# Nanobody substitutions against menaquinone-dependent protoporphyrinogen IX dehydrogenase

Target, from Alphaproteobacteria: MPLIRLYAATHDGHTARIAERISARVETHGAATDIRVLQGGDEPDTAGADLLALVAAVRYGKHLPAAEAFAAKLAAIQQSTPVALASVCLTARKPNKRTAEENPYLRKLIARHQLNPVAAHAFAGKLDYPRYRFVDRQMIRLIMWITGGPTDGVSVIEYTDWSTVDSFADQLAAAVEPVAKAG

Starting nanobody, numbered sequentially: QVQLVESGGGLVQAGGSLRLSCAASGRTDEVDFMGWFRQAPGKERESVAAIDDDGSSTHYADSVKGRFTISRDNSKNTVYLQMNSLKPEDTAVYYCAAFPLDRLGDTGEYGYWGQGTQVTVSS

Predicted structure:
């Protein structure tokens, strides 16, 4: 049974939900999965794994520090264990900003760490007004105004296109199938 | 690093028209929205109009609906504000801004801002 090991870098739990959805979808293909939440200082565990995936949130214009550190370590093992990347960022709400070439955060992550993933995709997360620590009042008003969102300060807007998450999971499952990937 | 250069401000009589331009350069692929803001003397800066990065949605302040139109030319990374039926209360410094949503909550100034252009509407 192929094993896909998923590493999630999450700050609000939504990226972990995306990783869980990928896991569930991969398992419908007959592959096993293992989900680990990055703590910082993590090492890639390739034991028994046919693919490692990094599912990483963007915050403050950058992937979370634990994800950046882990991505650098993936570069060292990717010749022997296939790797896949998923970025979770609000720019990916746009269908034309979801591939490694189109999404600036995913593109920069790949380039910075010289990664060669077998699959890479960006997914939109959620806009959660209550979770912003520093509130620029004009900027929050702008965001509410532009998004057509509620003005109550407690609302959440979820942009995730779950069908694209499932399609990515199907790609991962295909990448570990013996017929297609027995090389 | 996004640089914004505004043009088109000036003095106009009430009922007249002006067209503002904002040319964006640099790393614009992180920008999710561009917009126009204005600040009149003694008042807070307020939003006027905003447009999505591909032009698919536009937003207007109630005070300018039906009179102002925001648009963009994606081939030039340029956003326009067509201001018709101008009123003295439209007198302000108009600022262009560009916003990456994924930087929300970062320290310091959020977004990229132009230098501002004066619009003065005489009665």
């Amino acid at each position: 049974m192929p094993l896909i090991r998923l590493y999630a870098a999450t700050h609000d739990g939504h990226t972990a939900r995306i990783a869980e959805r990928i896991s569930a979808r991969v398992e419908t293909h007959g592959a096993a999965t293992d989900i680990r939440v990055l703590q910082g200082g993590d090492e890639p565990d390739t034991a028994g794994a046919d693919l490692l995936a990094l599912v990483a949130a963007v915050r403050y214009g950058k992937h979370l520090p634990a994800a950046e550190a882990f991505a650098a370590k993936l570069a060292a093992i990717q010749q022997s264990t296939p790797v896949a990347l998923a970025s979770v960022c609000l720019t990916a709400r746009k269908p034309n900003k979801r591939t490694a070439e189109e999404n600036p955060y995913l593109r920069k992550l790949i380039a910075r760490h010289q990664l060669n993933p077998v699959a890479a995709h960006a997914f939109a997360g959620k806009l959660d007004y209550p979770r912003y620590r520093f509130v620029d009042r004009q900027m929050i008003r702008l965001i509410m105004w532009i998004t057509g969102g509620p003005t109550d300060g407690v609302s959440v807007i979820e942009y995730t296109d779950w069908s694209t998450v499932d399609s990515f999971a199907d790609q991962l499952a295909a990448a570990v199938e013996p017929v297609a990937k027995a090389g | 690093q996004v640089q914004l250069v505004e043009s088109g401000g000036g003095l106009v009589q009430a009922g007249g028209s002006l067209r503002l331009s904002c040319a964006a350069s640099g790393r614009t692929d992180e920008v999710d929205f561009m917009g126009w803001f204005r600040q009149a003397p003694g008042k807070e800066r307020e939003s006027v109009a905003a447009i999505d990065d591909d032009g698919s949605s536009t937003h207007y302040a109630d005070s300018v609906k039906g009179r102002f139109t925001i648009s963009r030319d994606n081939s030039k990374n340029t956003v326009y504000l067509q201001m018709n039926s101008l009123k003295p209360e439209d007198t302000a410094v108009y600022y262009c801004a560009a916003f990456p949503l994924d930087r929300l909550g970062d320290t310091g100034e959020y977004g990229y801002w132009g230098q501002g252009t004066q619009v003065t509407v005489s009665s």

Every structure and effect on binding described here comes from computation, not experiment.

## Trial 1: p.Leu101Arg

CDR3 substitution p.Leu101Arg in the binder is predicted to weaken binding greatly. Leu101 packs against target Leu90 and Ile143, whereas the variant has no reliable pose. This hydrophobic patch probably tolerates a charge poorly.

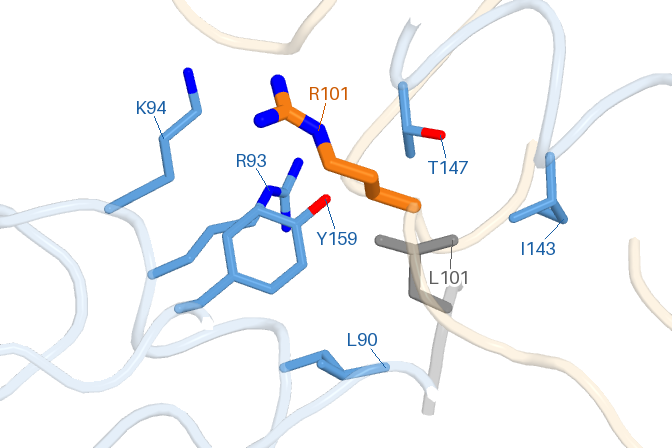
p.Leu101Arg overlaid on the parent pose, with the old side chain gray, the new one orange and target residues, including Leu90 and Ile143, blue. Each close-up shows one of several predicted models, with close polar atoms joined by dashes; the text goes by what most predictions agree on, which may be fewer bonds.

## Trial 2: p.Asp106Ile

Honestly, the p.Asp106Ile mutant looks like a big step backward in the prediction. Asp106, in CDR3, only grazes target Tyr60, so its contacts do not explain why the variant cannot be placed confidently.

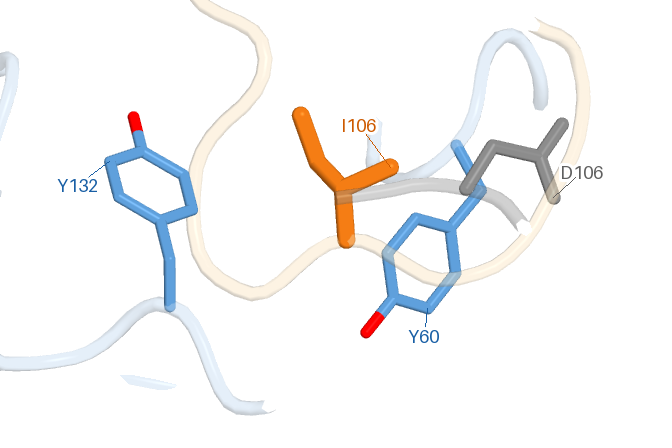
p.Asp106Ile overlaid on the parent pose, with target Tyr60 and Tyr132.

## Trial 3: p.Glu30Leu

For the p.Glu30Leu variant, predicted binding strength shrinks sharply. Glu30, in CDR1, packs against target Pro104 and Tyr105 and forms a salt bridge with Lys108. Leucine cannot pair with lysine, which may be why no dependable pose emerges.

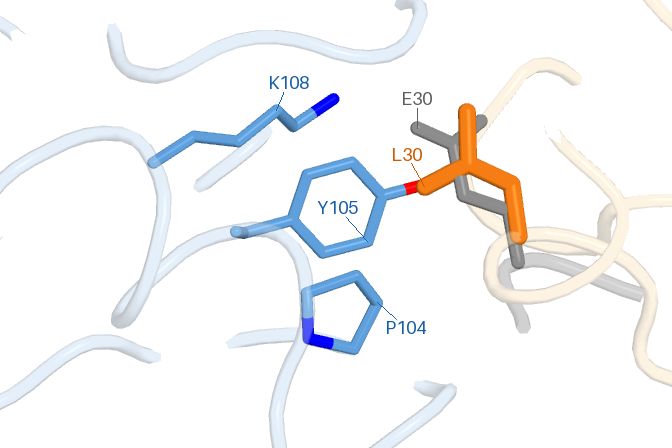
p.Glu30Leu with target Pro104, Tyr105 and Lys108.

## Trial 4: p.Asp53Tyr

CDR2 substitution p.Asp53Tyr is predicted to weaken binding severely. A salt bridge to target Lys94 becomes mere packing, and binder Asp32 loses its hydrogen bond to target Thr91. Aromatic bulk seems a poor replacement for charge here.

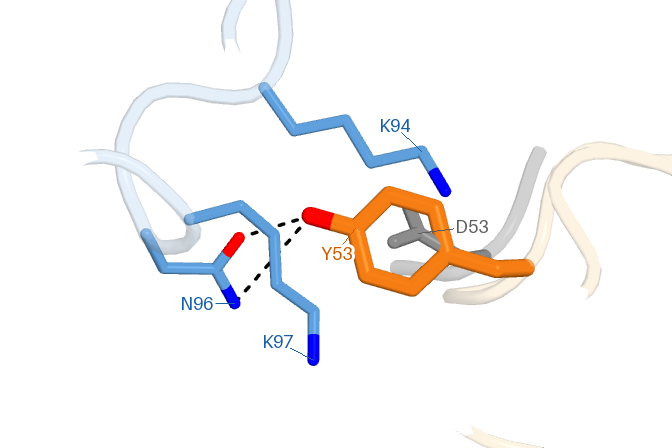
p.Asp53Tyr with target Lys94, Asn96 and Lys97.

## Trial 5: p.Asp106Tyr

The p.Asp106Tyr mutant looks like a major setback in the model. Like isoleucine, tyrosine leaves the pose uncertain. Aspartate's charge may matter, although its faint contact with target Tyr60 does not show how.

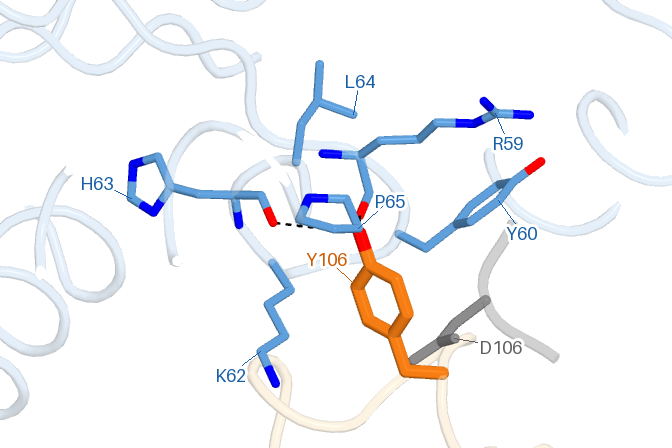
p.Asp106Tyr with target Arg59, Tyr60 and nearby residues.

## Trial 6: p.Gly105Gln

For the p.Gly105Gln variant, predicted binding strength grows. Gly105, in CDR3, just brushes target Tyr60 and Phe134, while glutamine packs against Tyr60. The added side chain plausibly supplies surface that glycine lacks. This variant becomes the parent sequence.

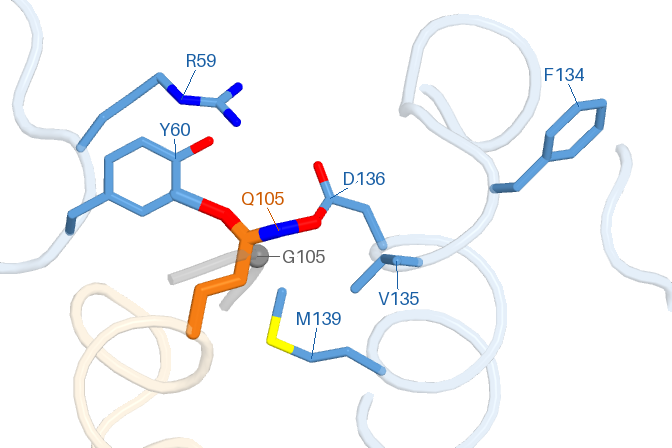
p.Gly105Gln with target Arg59, Tyr60 and Phe134.

## Trial 7: p.Phe99Val

CDR3 substitution p.Phe99Val is predicted to weaken binding. Phe99 rests on target Leu142, whereas valine meets Met139 and Ile143. Binder Tyr110 loses target Met139, and new contacts from binder Phe37, Leu101 and Asp106 apparently do not compensate. The larger ring may fill this space better.

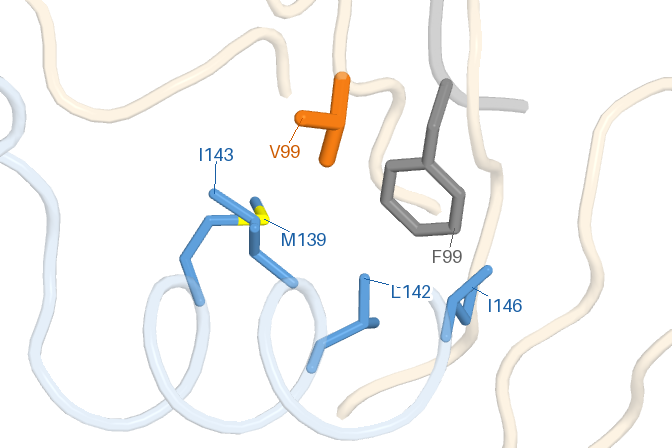
p.Phe99Val with target Met139, Leu142, Ile143 and Ile146.

## Trial 8: p.Asp102Trp

The p.Asp102Trp mutant looks far worse in the prediction. Asp102, in CDR3, makes backbone-to-backbone hydrogen bonds with target Tyr60 and Gly61, and also bonds to the Leu90 and Thr91 backbone and the Thr91 side chain. Tryptophan packs against target Tyr60, Gly61 and Tyr105 and hydrogen-bonds to Tyr105, but loses the original network, probably because a bulky ring cannot replace a compact acceptor.

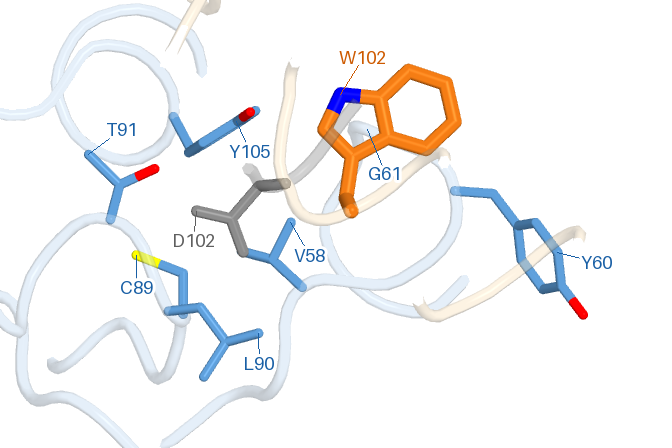
p.Asp102Trp with target Tyr60, Gly61, Leu90, Thr91 and Tyr105.

## Trial 9: p.Asp29Tyr

For the p.Asp29Tyr variant, computed binding strength falls steeply. In CDR1, salt bridges to target Arg107 and Lys108 give way to packing on Pro104. Although binder Asp102 gains contact with target Val58, the lost charge pairing likely dominates.

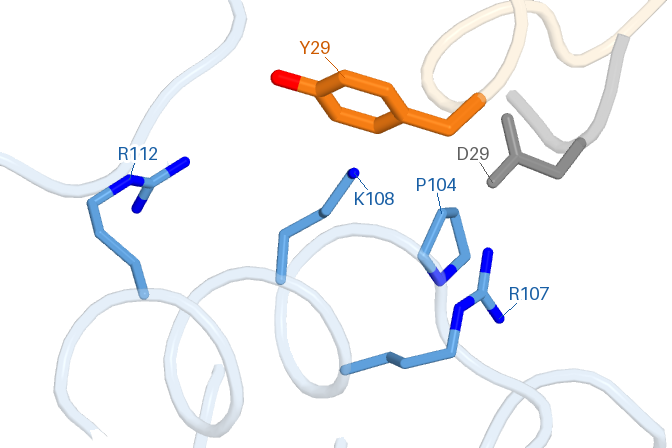
p.Asp29Tyr with target Pro104, Arg107 and Lys108.

## Trial 10: p.Leu104Pro

CDR3 substitution p.Leu104Pro is predicted to weaken binding drastically. Leu104 sits against target Ile143, and the variant finds no convincing pose. Proline shortens the hydrophobic reach and restricts the backbone, and either could be responsible.

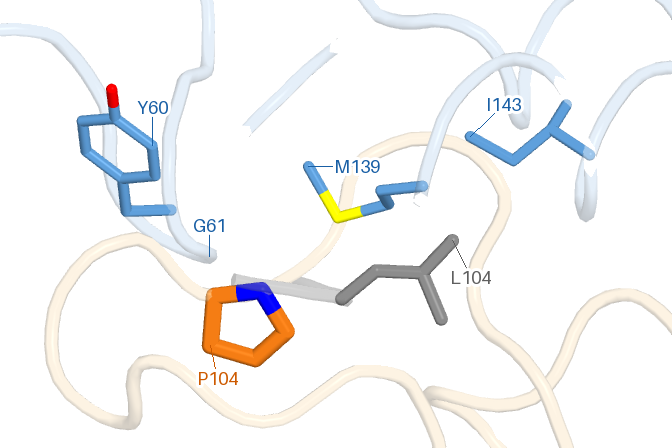
p.Leu104Pro overlaid on the parent pose, with target Tyr60, Met139 and Ile143.

## Trial 11: p.Leu101Pro

The p.Leu101Pro mutant looks like a large step backward in the model. Leucine's packing on target Leu90 and Ile143 gives way to an uncertain pose. Proline is nonpolar, so this position seems to need leucine's shape or backbone freedom as well.

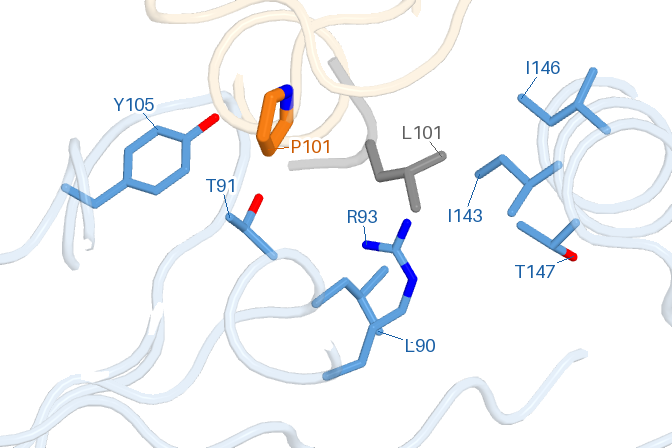
p.Leu101Pro overlaid on the parent pose, with target Leu90, Ile143 and Ile146.

## Trial 12: p.Pro100Val

For the p.Pro100Val variant, predicted binding strength rises. Pro100, in CDR3, has no consistent target contact, and valine only skims target Tyr105. Elsewhere, binder Phe33 gains packing on target Trp145, Ser57 hydrogen-bonds to that tryptophan, and His59 reaches target Leu142 as Phe99 leaves it. The benefit is probably indirect, with the loop resettling once proline is removed. This variant, retaining Gln105, becomes the parent sequence.

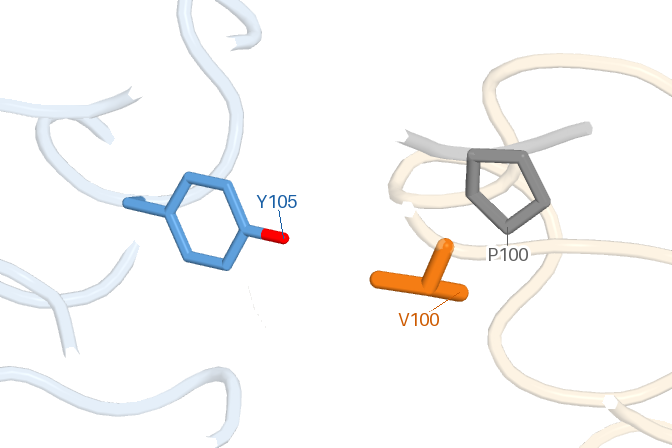
p.Pro100Val with target Tyr105.

## Trial 13: p.Asp106Ile

Repeated in the new parent sequence, p.Asp106Ile is predicted to weaken binding. Asp106 now forms salt bridges with target Arg59 and Arg131 and hydrogen-bonds to the Tyr60 backbone, while isoleucine keeps no stable contact. Neighboring Gln105 and Thr107 also lose contacts, though binder Leu101 and Arg103 gain some. A need for an acid here would fit the earlier trials too.

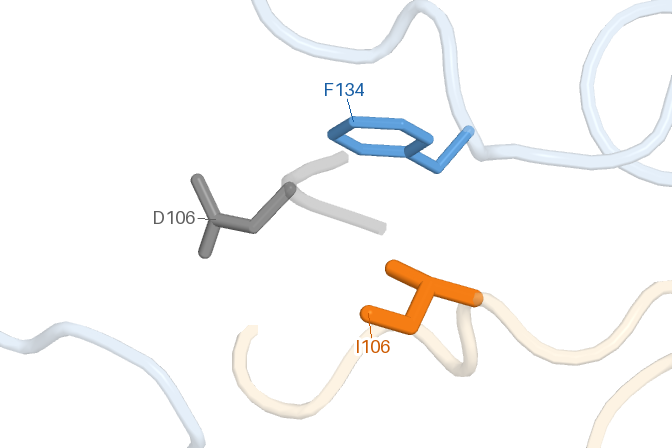
p.Asp106Ile with target Phe134, the parent binder overlaid on the new pose.

## Trial 14: p.Asp102Ala

Honestly, the p.Asp102Ala mutant looks like a heavy loss in the prediction. Alanine keeps a backbone hydrogen bond with target Tyr60 and packing on Tyr105, but loses the bonds to Gly61, Leu90 and Thr91. With both small and large replacements faring badly, the carboxylate itself appears important.

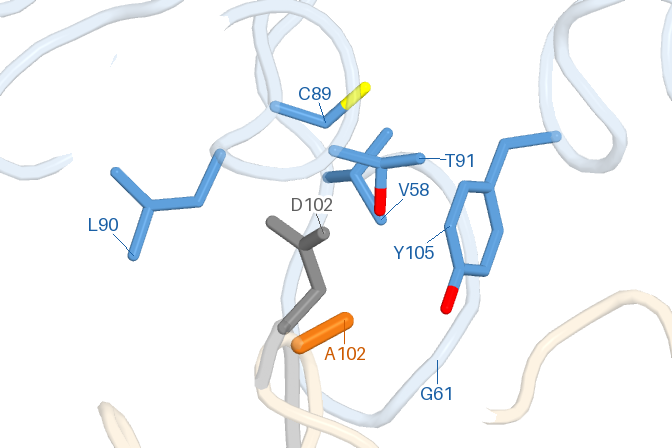
p.Asp102Ala with target Gly61, Leu90, Thr91 and Tyr105.

## Trial 15: p.Asp53Asn

For the p.Asp53Asn variant, predicted binding strength drops sharply. Asp53 pairs with target Lys94 and Lys97 in this parent sequence, whereas asparagine scarcely reaches Lys97. CDR3 contacts also shift, with Asp106 losing target Tyr60. Asparagine nearly matches aspartate in shape, which points to charge as the requirement.

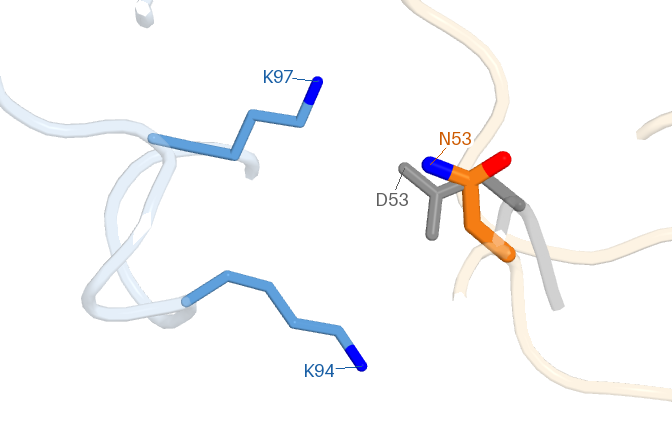
p.Asp53Asn with target Lys94 and Lys97.

## Trial 16: p.Asp53Glu

The charge-preserving substitution p.Asp53Glu is predicted to weaken binding, though less severely than asparagine. Glutamate keeps the salt bridge to target Lys94 but not Lys97. Binder Asp52 also loses target Lys94, and Asp32 its hydrogen bond to target Thr91. The longer side chain may disturb this acidic cluster.

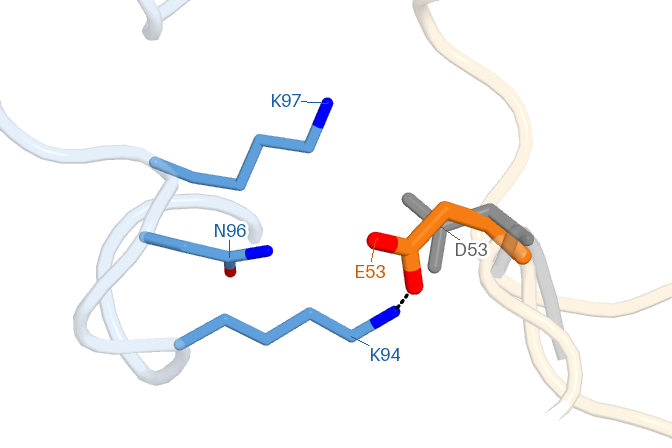
p.Asp53Glu with target Lys94, Asn96 and Lys97.

## Trial 17: p.Leu101Asn

The p.Leu101Asn mutant looks much worse in the model. Leu101 now nestles against target Leu90, Ile146 and Thr147, and the variant yields no trustworthy pose. Asparagine is similar in size but polar, supporting the inference that this site prefers a hydrophobic side chain.

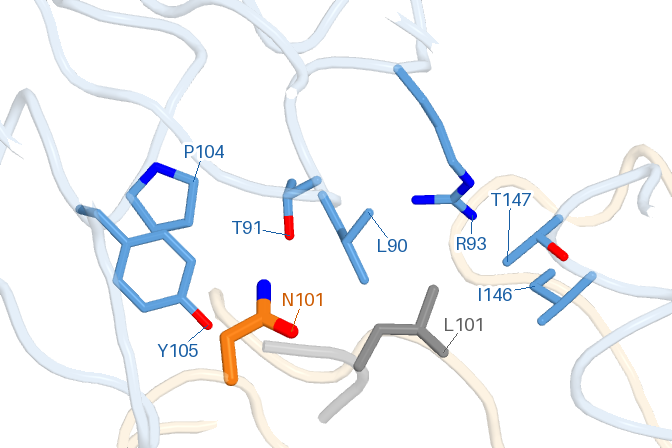
p.Leu101Asn overlaid on the parent pose, with target Leu90, Ile146 and Thr147.

## Trial 18: p.Phe33Trp

For the p.Phe33Trp variant, predicted binding strength shrinks greatly. Phe33, in CDR1, packs against target Leu142, Trp145 and Ile146, but tryptophan keeps only Ile146. Binder Ala50 and Ser57 lose target Trp145, and His59 loses Leu142, which Phe99 regains. The larger ring probably pushes CDR2 away from this helix.

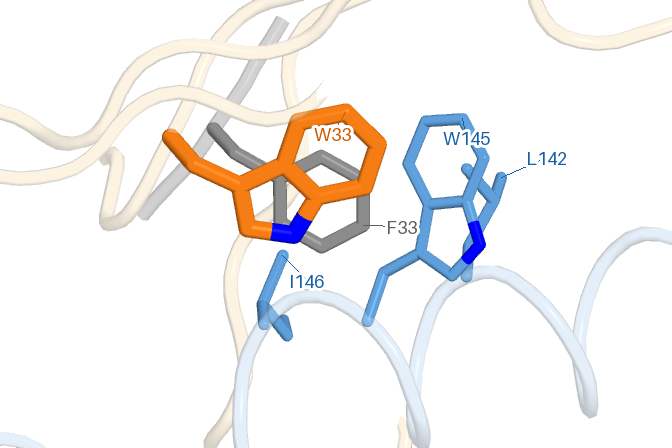
p.Phe33Trp with target Leu142, Trp145 and Ile146.

## The resulting design

The best design carries p.Gly105Gln and p.Pro100Val. Its interface is modelled with confidence, and it is predicted to bind far better than the starting nanobody.

Final sequence: QVQLVESGGGLVQAGGSLRLSCAASGRTDEVDFMGWFRQAPGKERESVAAIDDDGSSTHYADSVKGRFTISRDNSKNTVYLQMNSLKPEDTAVYYCAAFVLDRLQDTGEYGYWGQGTQVTVSS

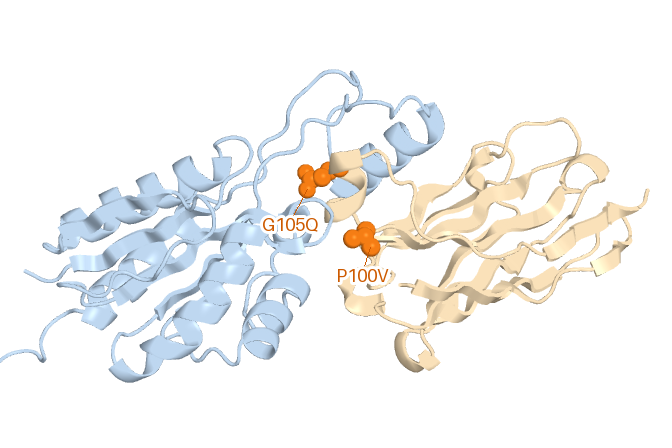
The final complex, with the target pale blue, the binder pale orange and the Val100 and Gln105 side chains as orange spheres.

## What this target wants from a binder

The predictions favor acidic side chains facing the target's basic residues: binder Asp29 and Glu30 at the Arg107–Lys108 helix, Asp53 at Lys94 and Lys97, and Asp106 at Arg59 and Arg131. Binder Asp32 and Asp52 form similar pairs but are untested. Binder Asp102 appears to anchor CDR3 through hydrogen bonds to target Tyr60, Gly61, Leu90 and Thr91.

Target Leu90 and the helix face from Met139 to Thr147 favor well-fitted hydrophobic partners, namely binder Phe33, Phe99, Leu101 and Leu104. Within CDR3, valine is preferred to proline at 100, and glutamine to glycine at 105.

The predictions argue against neutralizing the tested acids, lengthening Asp53, enlarging Phe33, shrinking Phe99, placing a polar or charged residue at 101, or introducing proline at 101 or 104.